Fitting a helical minibinder to a Rap1a domain protein

The target is a Rap1a immunity protein domain-containing protein from Bradyrhizobium sp.: MIKSPGIAIIASITMLPGGLPASDANAQALTVEQFQHPKGERDLNYNKSYLEGIRDGLIAYNMSVEDRLFCLGGMPPLLTFEQASDTLLKWARKRKGDAAGLPLGLALLYSLKESFPCKSPPR

The starting design is a 67-residue minibinder: MKLTKKELEKLIIAKLEAFEKFIKDFLKKLFDEDDPEFVYLFGQIFGVLVGPLVKKFERKFDDDDDD

Computed backbone of the complex, before any changes:
Amino acid sequence: MIKSPGIAIIASITMLPGGLPASDANAQALTVEQFQHPKGERDLNYNKSYLEGIRDGLIAYNMSVEDRLFCLGGMPPLLTFEQASDTLLKWARKRKGDAAGLPLGLALLYSLKESFPCKSPPR
Amino acid sequence: MKLTKKELEKLIIAKLEAFEKFIKDFLKKLFDEDDPEFVYLFGQIFGVLVGPLVKKFERKFDDDDDD
């Protein structure tokens, strides 16, 4: 091992690529239900990083187009993880389980569209 | 071919799942899946792509709404 101690610790976790622990990622997107039911701190950390990434990707796209999908009017285009999570979870609860199988990114987008509609409604 | 809004949404979800699998499998060759930087980047890529797909879905549905 030629890596520094700090990188080596992270690399030790990564040096087992053929058998990533507990991550039976069967290629399905993280769903709303999986986001709602983390099994421990590892899932919480994964979910936070993943949702923050989705949030930032959605905002970047939304700011790059004239025909906005949602409008974070009045505030900076910054949502904390907690704001994004709360928006998503409130939306999912209103759907009474119908959203459980949706990919998290799709659900977040729909939740933002509903919670932060643009001032100019359709048309 | 006439699809209901729900059926079209299912097709979009299936394409997003397939694309996510492709990107995830590609990135796994470069990063550890549990690395916060990988997870964030993976989410960011997904987020950048889901917006245009949904916009296309809504535009097509609105224009081709069953009149």

The site is mostly helical. The binder's second helix runs along target residues Tyr46 to Tyr61 and Gly105 to Lys113, while its first helix meets target Leu106 and the loops around target Ala29 and Pro103. Nothing here is measured in a laboratory: structures and outcomes alike are computed. Every mutation is in the binder, and each mutant is made from and compared with the incumbent, the best design so far.

Problem: In short, what is the expected effect of Ile13→Phe + Asp32→Glu on binding?

Solution: Essentially none is expected, so the starting design stays. In the first helix, Ile13 rests against target Leu102, Pro103 and Leu106, whereas phenylalanine keeps only the proline contact. Loop position 32 makes no lasting contact with either acid.

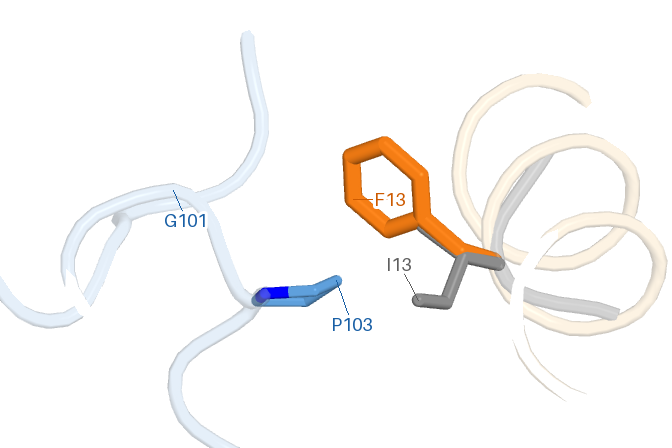
Ile13→Phe near target Gly101 and Pro103, with the old side chain overlaid in gray, the new one in orange and target residues in blue. Here and below, any dashes link polar atoms that lie close in one sampled model; the text goes by what most predictions agree on, which may be fewer bonds.

Problem: Which is predicted to bind more tightly, Glu9→Phe + Phe42→Asp or the incumbent?

Solution: The mutant is, and it becomes the incumbent. Glu9 in the first helix only grazes target Tyr110, while phenylalanine settles against it, plausibly burying more nonpolar surface. In the second helix, Asp42 lies against target Tyr50 as Phe42 did. Binder Glu20 loses its hydrogen bond to that tyrosine, but binder Lys24 gains one to the backbone of target Gln28, and binder Val54 meets target Tyr110. Neither mutation can be credited alone.

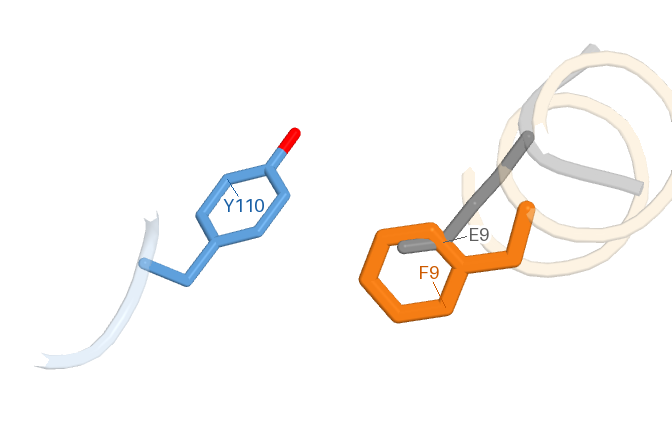
Glu9→Phe beside target Tyr110.

Problem: Up, down or flat: where does Pro52→Ala + Lys55→Gln send predicted binding?

Solution: Flat, and the incumbent stays. In the second helix, alanine touches target Tyr61 as proline does. Gln55 preserves lysine's hydrogen bonds to target Tyr61 and the backbone of target Asp67, suggesting that the positive charge is dispensable.

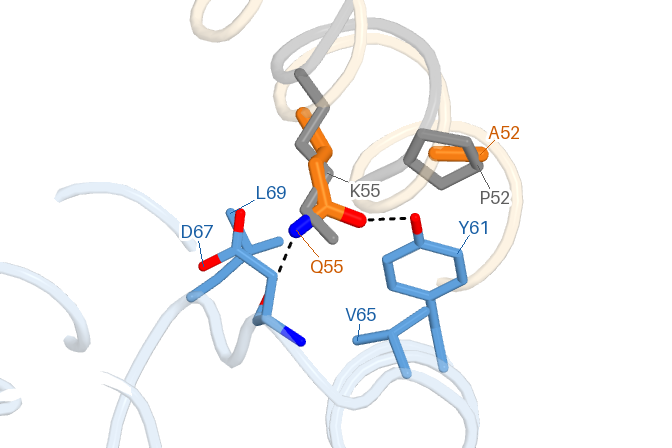
Pro52→Ala + Lys55→Gln with target Tyr61, Val65, Asp67 and Leu69.

Problem: Can you tell me whether Glu17→Met + Lys55→Phe improves or worsens modelled binding?

Solution: It worsens modelled binding greatly and is discarded. In the incumbent, Glu17 of the first helix hydrogen-bonds to the backbone of target Ala29, and binder Lys55 to target Tyr61 and Asp67. Neither replacement offers equivalent polar groups, a possible cause, but the mutant cannot be placed reliably, so its contacts are unknown.

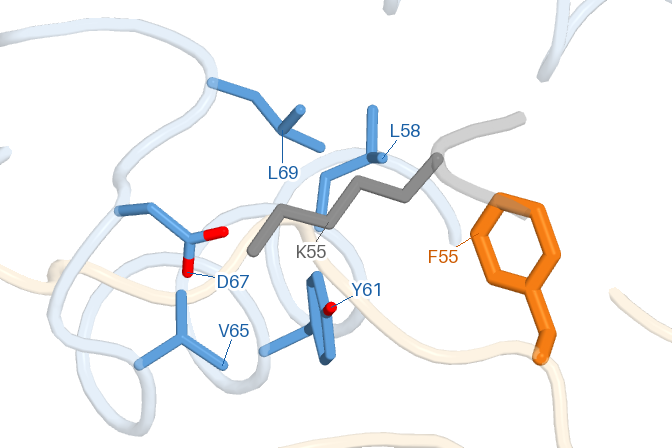
Lys55→Phe, laid onto the earlier design's pose, near target Tyr61, Asp67 and Leu69.

Problem: What does Ile13→Ala + Gln44→Met do to computed binding?

Solution: It leaves it about unchanged, and neither mutation is kept. Even alanine at position 13 reaches target Pro103. In the second helix, Met44 sits against target Gly53 as glutamine does, with a hydrogen bond between backbones that needs no particular side chain.

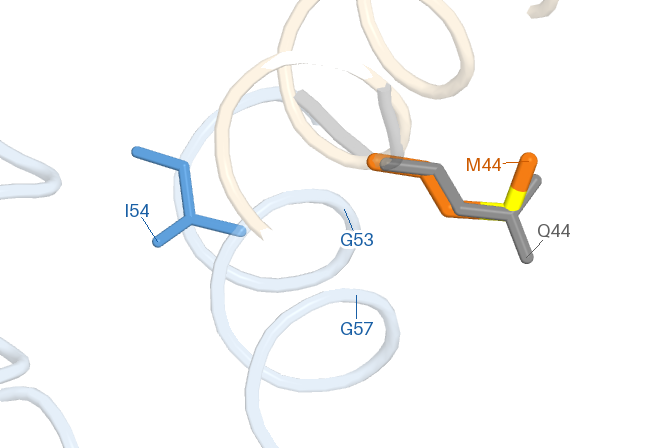
Gln44→Met, with the old binder overlaid, near target Gly53, Ile54 and Gly57.

Problem: With Asp34→Asn + Phe46→Glu, is binding tightened or loosened?

Solution: Loosened, going by the prediction, so the incumbent stands. Binder loop residue 34 loses its faint touch on target Arg42. In the second helix, Phe46 lies against target Ala29, Pro103 and Gly105; glutamate meets target Tyr50, Ile54 and Gly105, hydrogen-bonding to the tyrosine and the glycine backbone. Binder Leu16 also shifts from target Leu106 to Pro103. Burying a charge may cost more than the new bonds repay.

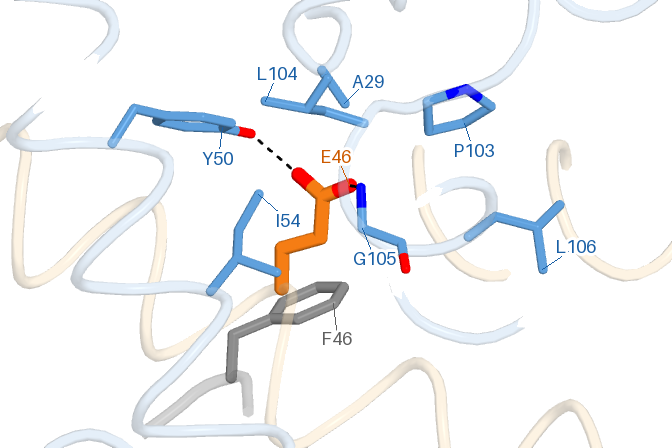
Phe46→Glu among target Ala29, Tyr50, Ile54, Pro103 and Gly105.

Problem: Briefly, what effect on binding is expected from Phe9→Leu + Gln44→Ser?

Solution: No real effect is expected, and the incumbent remains. Position 9 trades target Tyr110 for target Leu102, so one nonpolar contact may replace another. Ser44 keeps glutamine's contact with target Gly53 and, like methionine, bonds to it through the backbone.

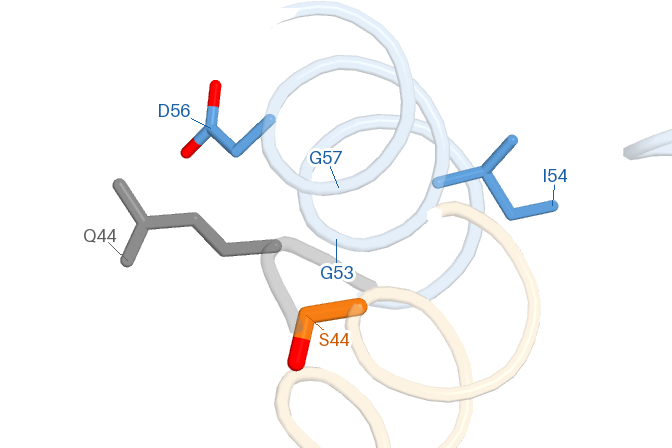
Gln44→Ser beside target Gly53, Ile54, Asp56 and Gly57.

Problem: Between Val39→Ile + Asp42→Phe and the incumbent, which is the tighter binder in the model?

Solution: The incumbent is, and it stays. At position 39 in the second helix, both side chains meet target Tyr46, Ser49 and Tyr50. Position 42 still touches target Tyr50, and binder Glu20 regains its hydrogen bond there. These contacts do not explain the decline, though it hints that Asp42 contributes to the earlier gain.

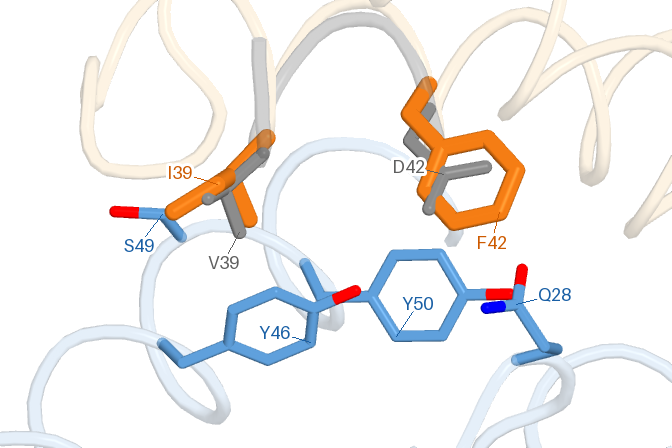
Val39→Ile + Asp42→Phe with target Gln28, Tyr46, Ser49 and Tyr50.

Problem: Is predicted binding up, down or flat with Phe9→Tyr + Tyr40→His?

Solution: Down, so both mutations are dropped. Tyr9 retains the contact with target Tyr110. In the second helix, Tyr40 spans target Glu52, Gly53 and Asp56; histidine keeps the hydrogen bond to the aspartate but no longer lies against it. The smaller ring may cover this helix less well. A new salt bridge from binder Arg59 to target Asp67 does not rescue the mutant.

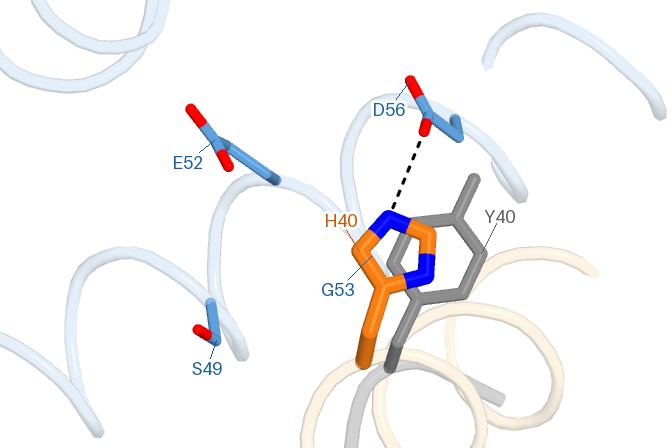
Tyr40→His near target Ser49, Glu52, Gly53 and Asp56.

Problem: Does Tyr40→Glu + Asp42→Glu improve or worsen binding?

Solution: It is predicted to worsen it severely, and is set aside. The incumbent has Tyr40 on target Glu52 and Asp56, and its Asp42 on target Tyr50, but no dependable arrangement emerges for the mutant. Repulsion between binder Glu40 and those target acids is plausible, although the longer side chain at 42 may contribute.

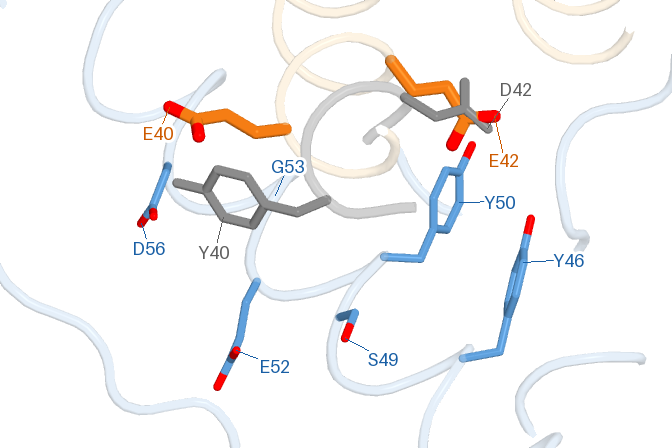
Tyr40→Glu + Asp42→Glu, laid onto the earlier design's pose, near target Tyr50, Glu52 and Asp56.

Problem: Can you explain what Ile12→Leu + Val39→Ile does to binding?

Solution: It enhances predicted binding, and both mutations join the incumbent. In the first helix, Ile12 has no stable partner, whereas leucine, branching farther from the backbone, reaches target Leu106. Ile39 keeps valine's contacts with target Tyr46, Ser49 and Tyr50. The added hydrophobic contact is a reasonable explanation, but neither mutation is tested alone.

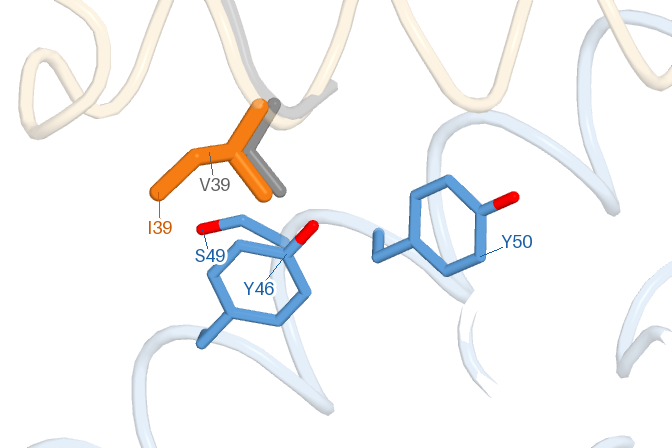
Val39→Ile beside target Tyr46, Ser49 and Tyr50.

Problem: Does Leu16→Arg + Phe22→Tyr tighten or loosen binding?

Solution: It loosens it sharply, by the look of the model, and the incumbent holds. In the first helix, Leu16 nestles against target Leu106, while arginine finds no lasting partner. Binder Leu12, Glu17 and Glu20 also lose their packing against target Leu106, Ala27 and Gln28, respectively. Binder position 22 has no consistent contact before or after, so the likelier cause is a charge unsettling the hydrophobic patch.

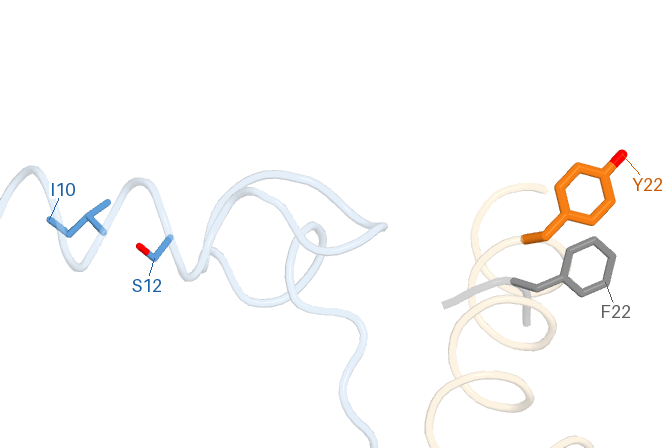
Phe22→Tyr with target Ile10 and Ser12.

Problem: How is Glu17→Asn + Phe22→Lys expected to affect binding?

Solution: Hardly at all, by the prediction, and it is not adopted. Binder Glu17 touches target Ala27 and hydrogen-bonds to the backbone of target Gln28 and Ala29; the shorter asparagine merely brushes target Ala29 and Pro103. Those bonds therefore seem dispensable. Binder position 22 remains unengaged.

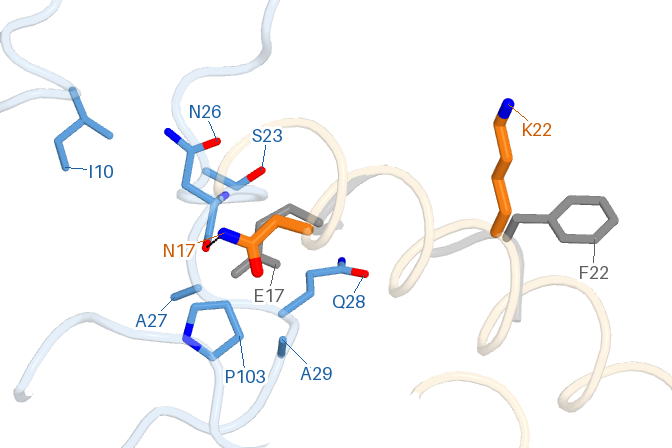
Glu17→Asn + Phe22→Lys with target Ile10, Ala27, Gln28, Ala29 and Pro103.

Problem: Which is computed to hold the target more tightly, Lys21→Leu + Phe46→Leu or the incumbent?

Solution: Neither; they look equivalent, so the incumbent continues. In the first helix, Leu21 makes fuller contact with target Gln28 than lysine does. Binder Leu46 gives up target Gly105 and only skims target Tyr50, to which binder Glu20 bonds again. Gains and losses may cancel.

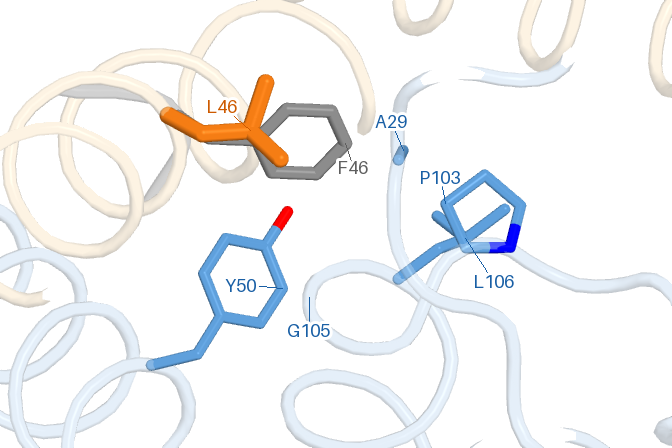
Phe46→Leu among target Ala29, Tyr50, Pro103, Gly105 and Leu106.

Problem: Up, down or flat: how does predicted binding respond to Ile39→Leu + Glu58→Val?

Solution: Down, and the mutant is left behind. Leu39 keeps target Tyr46 but loses target Ser49 and Tyr50. Late in the second helix, Glu58 hydrogen-bonds to target Tyr110 and forms a salt bridge with target Lys113; valine can do neither and scarcely reaches the tyrosine. Either loss could be responsible.

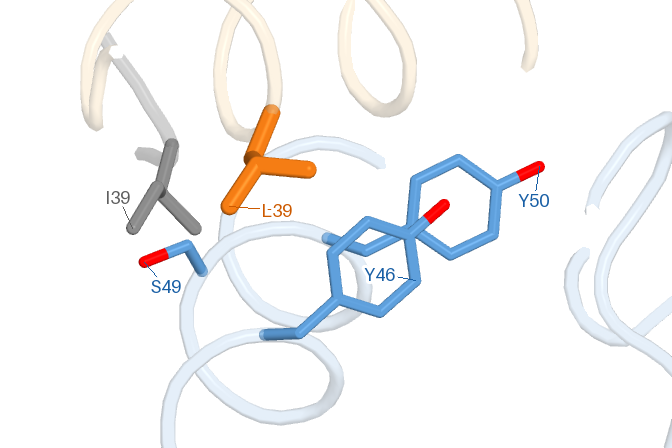
Ile39→Leu beside target Tyr46, Ser49 and Tyr50.

Problem: Would Glu20→Ala + Phe22→Gly improve or worsen binding?

Solution: Neither; the prediction looks neutral, and the incumbent is retained. Ala20 touches target Gln28 and Ala29 as glutamate does, suggesting that the acid is unnecessary, although binder Glu17 slips off target Ala27. Binder position 22 again makes no regular contact.

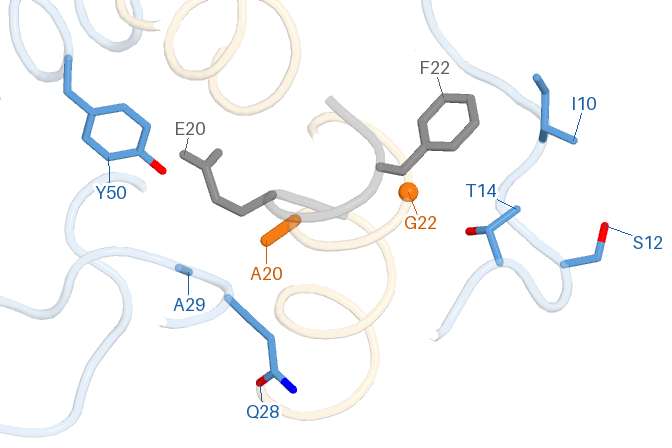
Glu20→Ala + Phe22→Gly with target Ile10, Ser12, Gln28, Ala29 and Tyr50.

The best design overall carries Glu9→Phe + Ile12→Leu + Val39→Ile + Phe42→Asp, has a confidently modelled interface, and is predicted to bind far better than the start: MKLTKKELFKLLIAKLEAFEKFIKDFLKKLFDEDDPEFIYLDGQIFGVLVGPLVKKFERKFDDDDDD

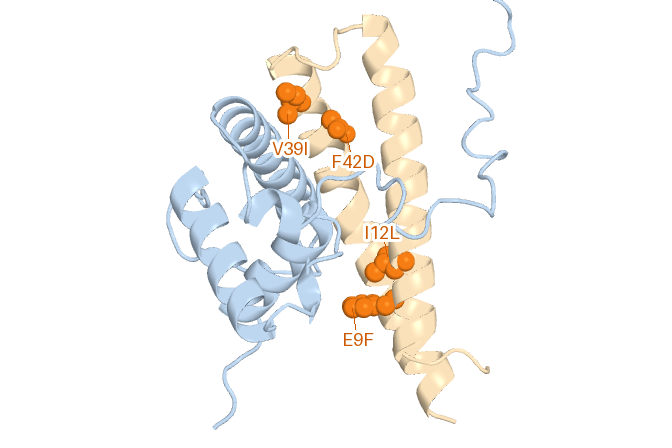
The final complex, with the target pale blue, the binder pale orange and side chains that differ from the start as orange spheres.

On the binder's first helix, the predictions favor hydrophobic side chains: leucines at 12 and 16 against target Leu106, and at 9 either phenylalanine against target Tyr110 or leucine against target Leu102. Binder positions 13, 17, 20, 21 and 22 each tolerate some change.

On the second helix, they favor isoleucine or valine at 39 against target Tyr46, Ser49 and Tyr50, tyrosine at 40 across target Glu52, Gly53 and Asp56, and aspartate at 42 beside target Tyr50. Binder position 44 is permissive, while 46 suits phenylalanine or leucine. Farther along, the preference turns polar: lysine or glutamine at 55 for target Tyr61 and Asp67, and glutamate at 58 for target Tyr110 and Lys113.

Because the mutations come in pairs, each preference is an inference. With that caution, the predictions favor binders that avoid arginine at 16, leucine at 39, histidine at 40, glutamate at 40 or 46, phenylalanine at 42, and nonpolar replacements for the hydrogen-bonding side chains at 55 and 58.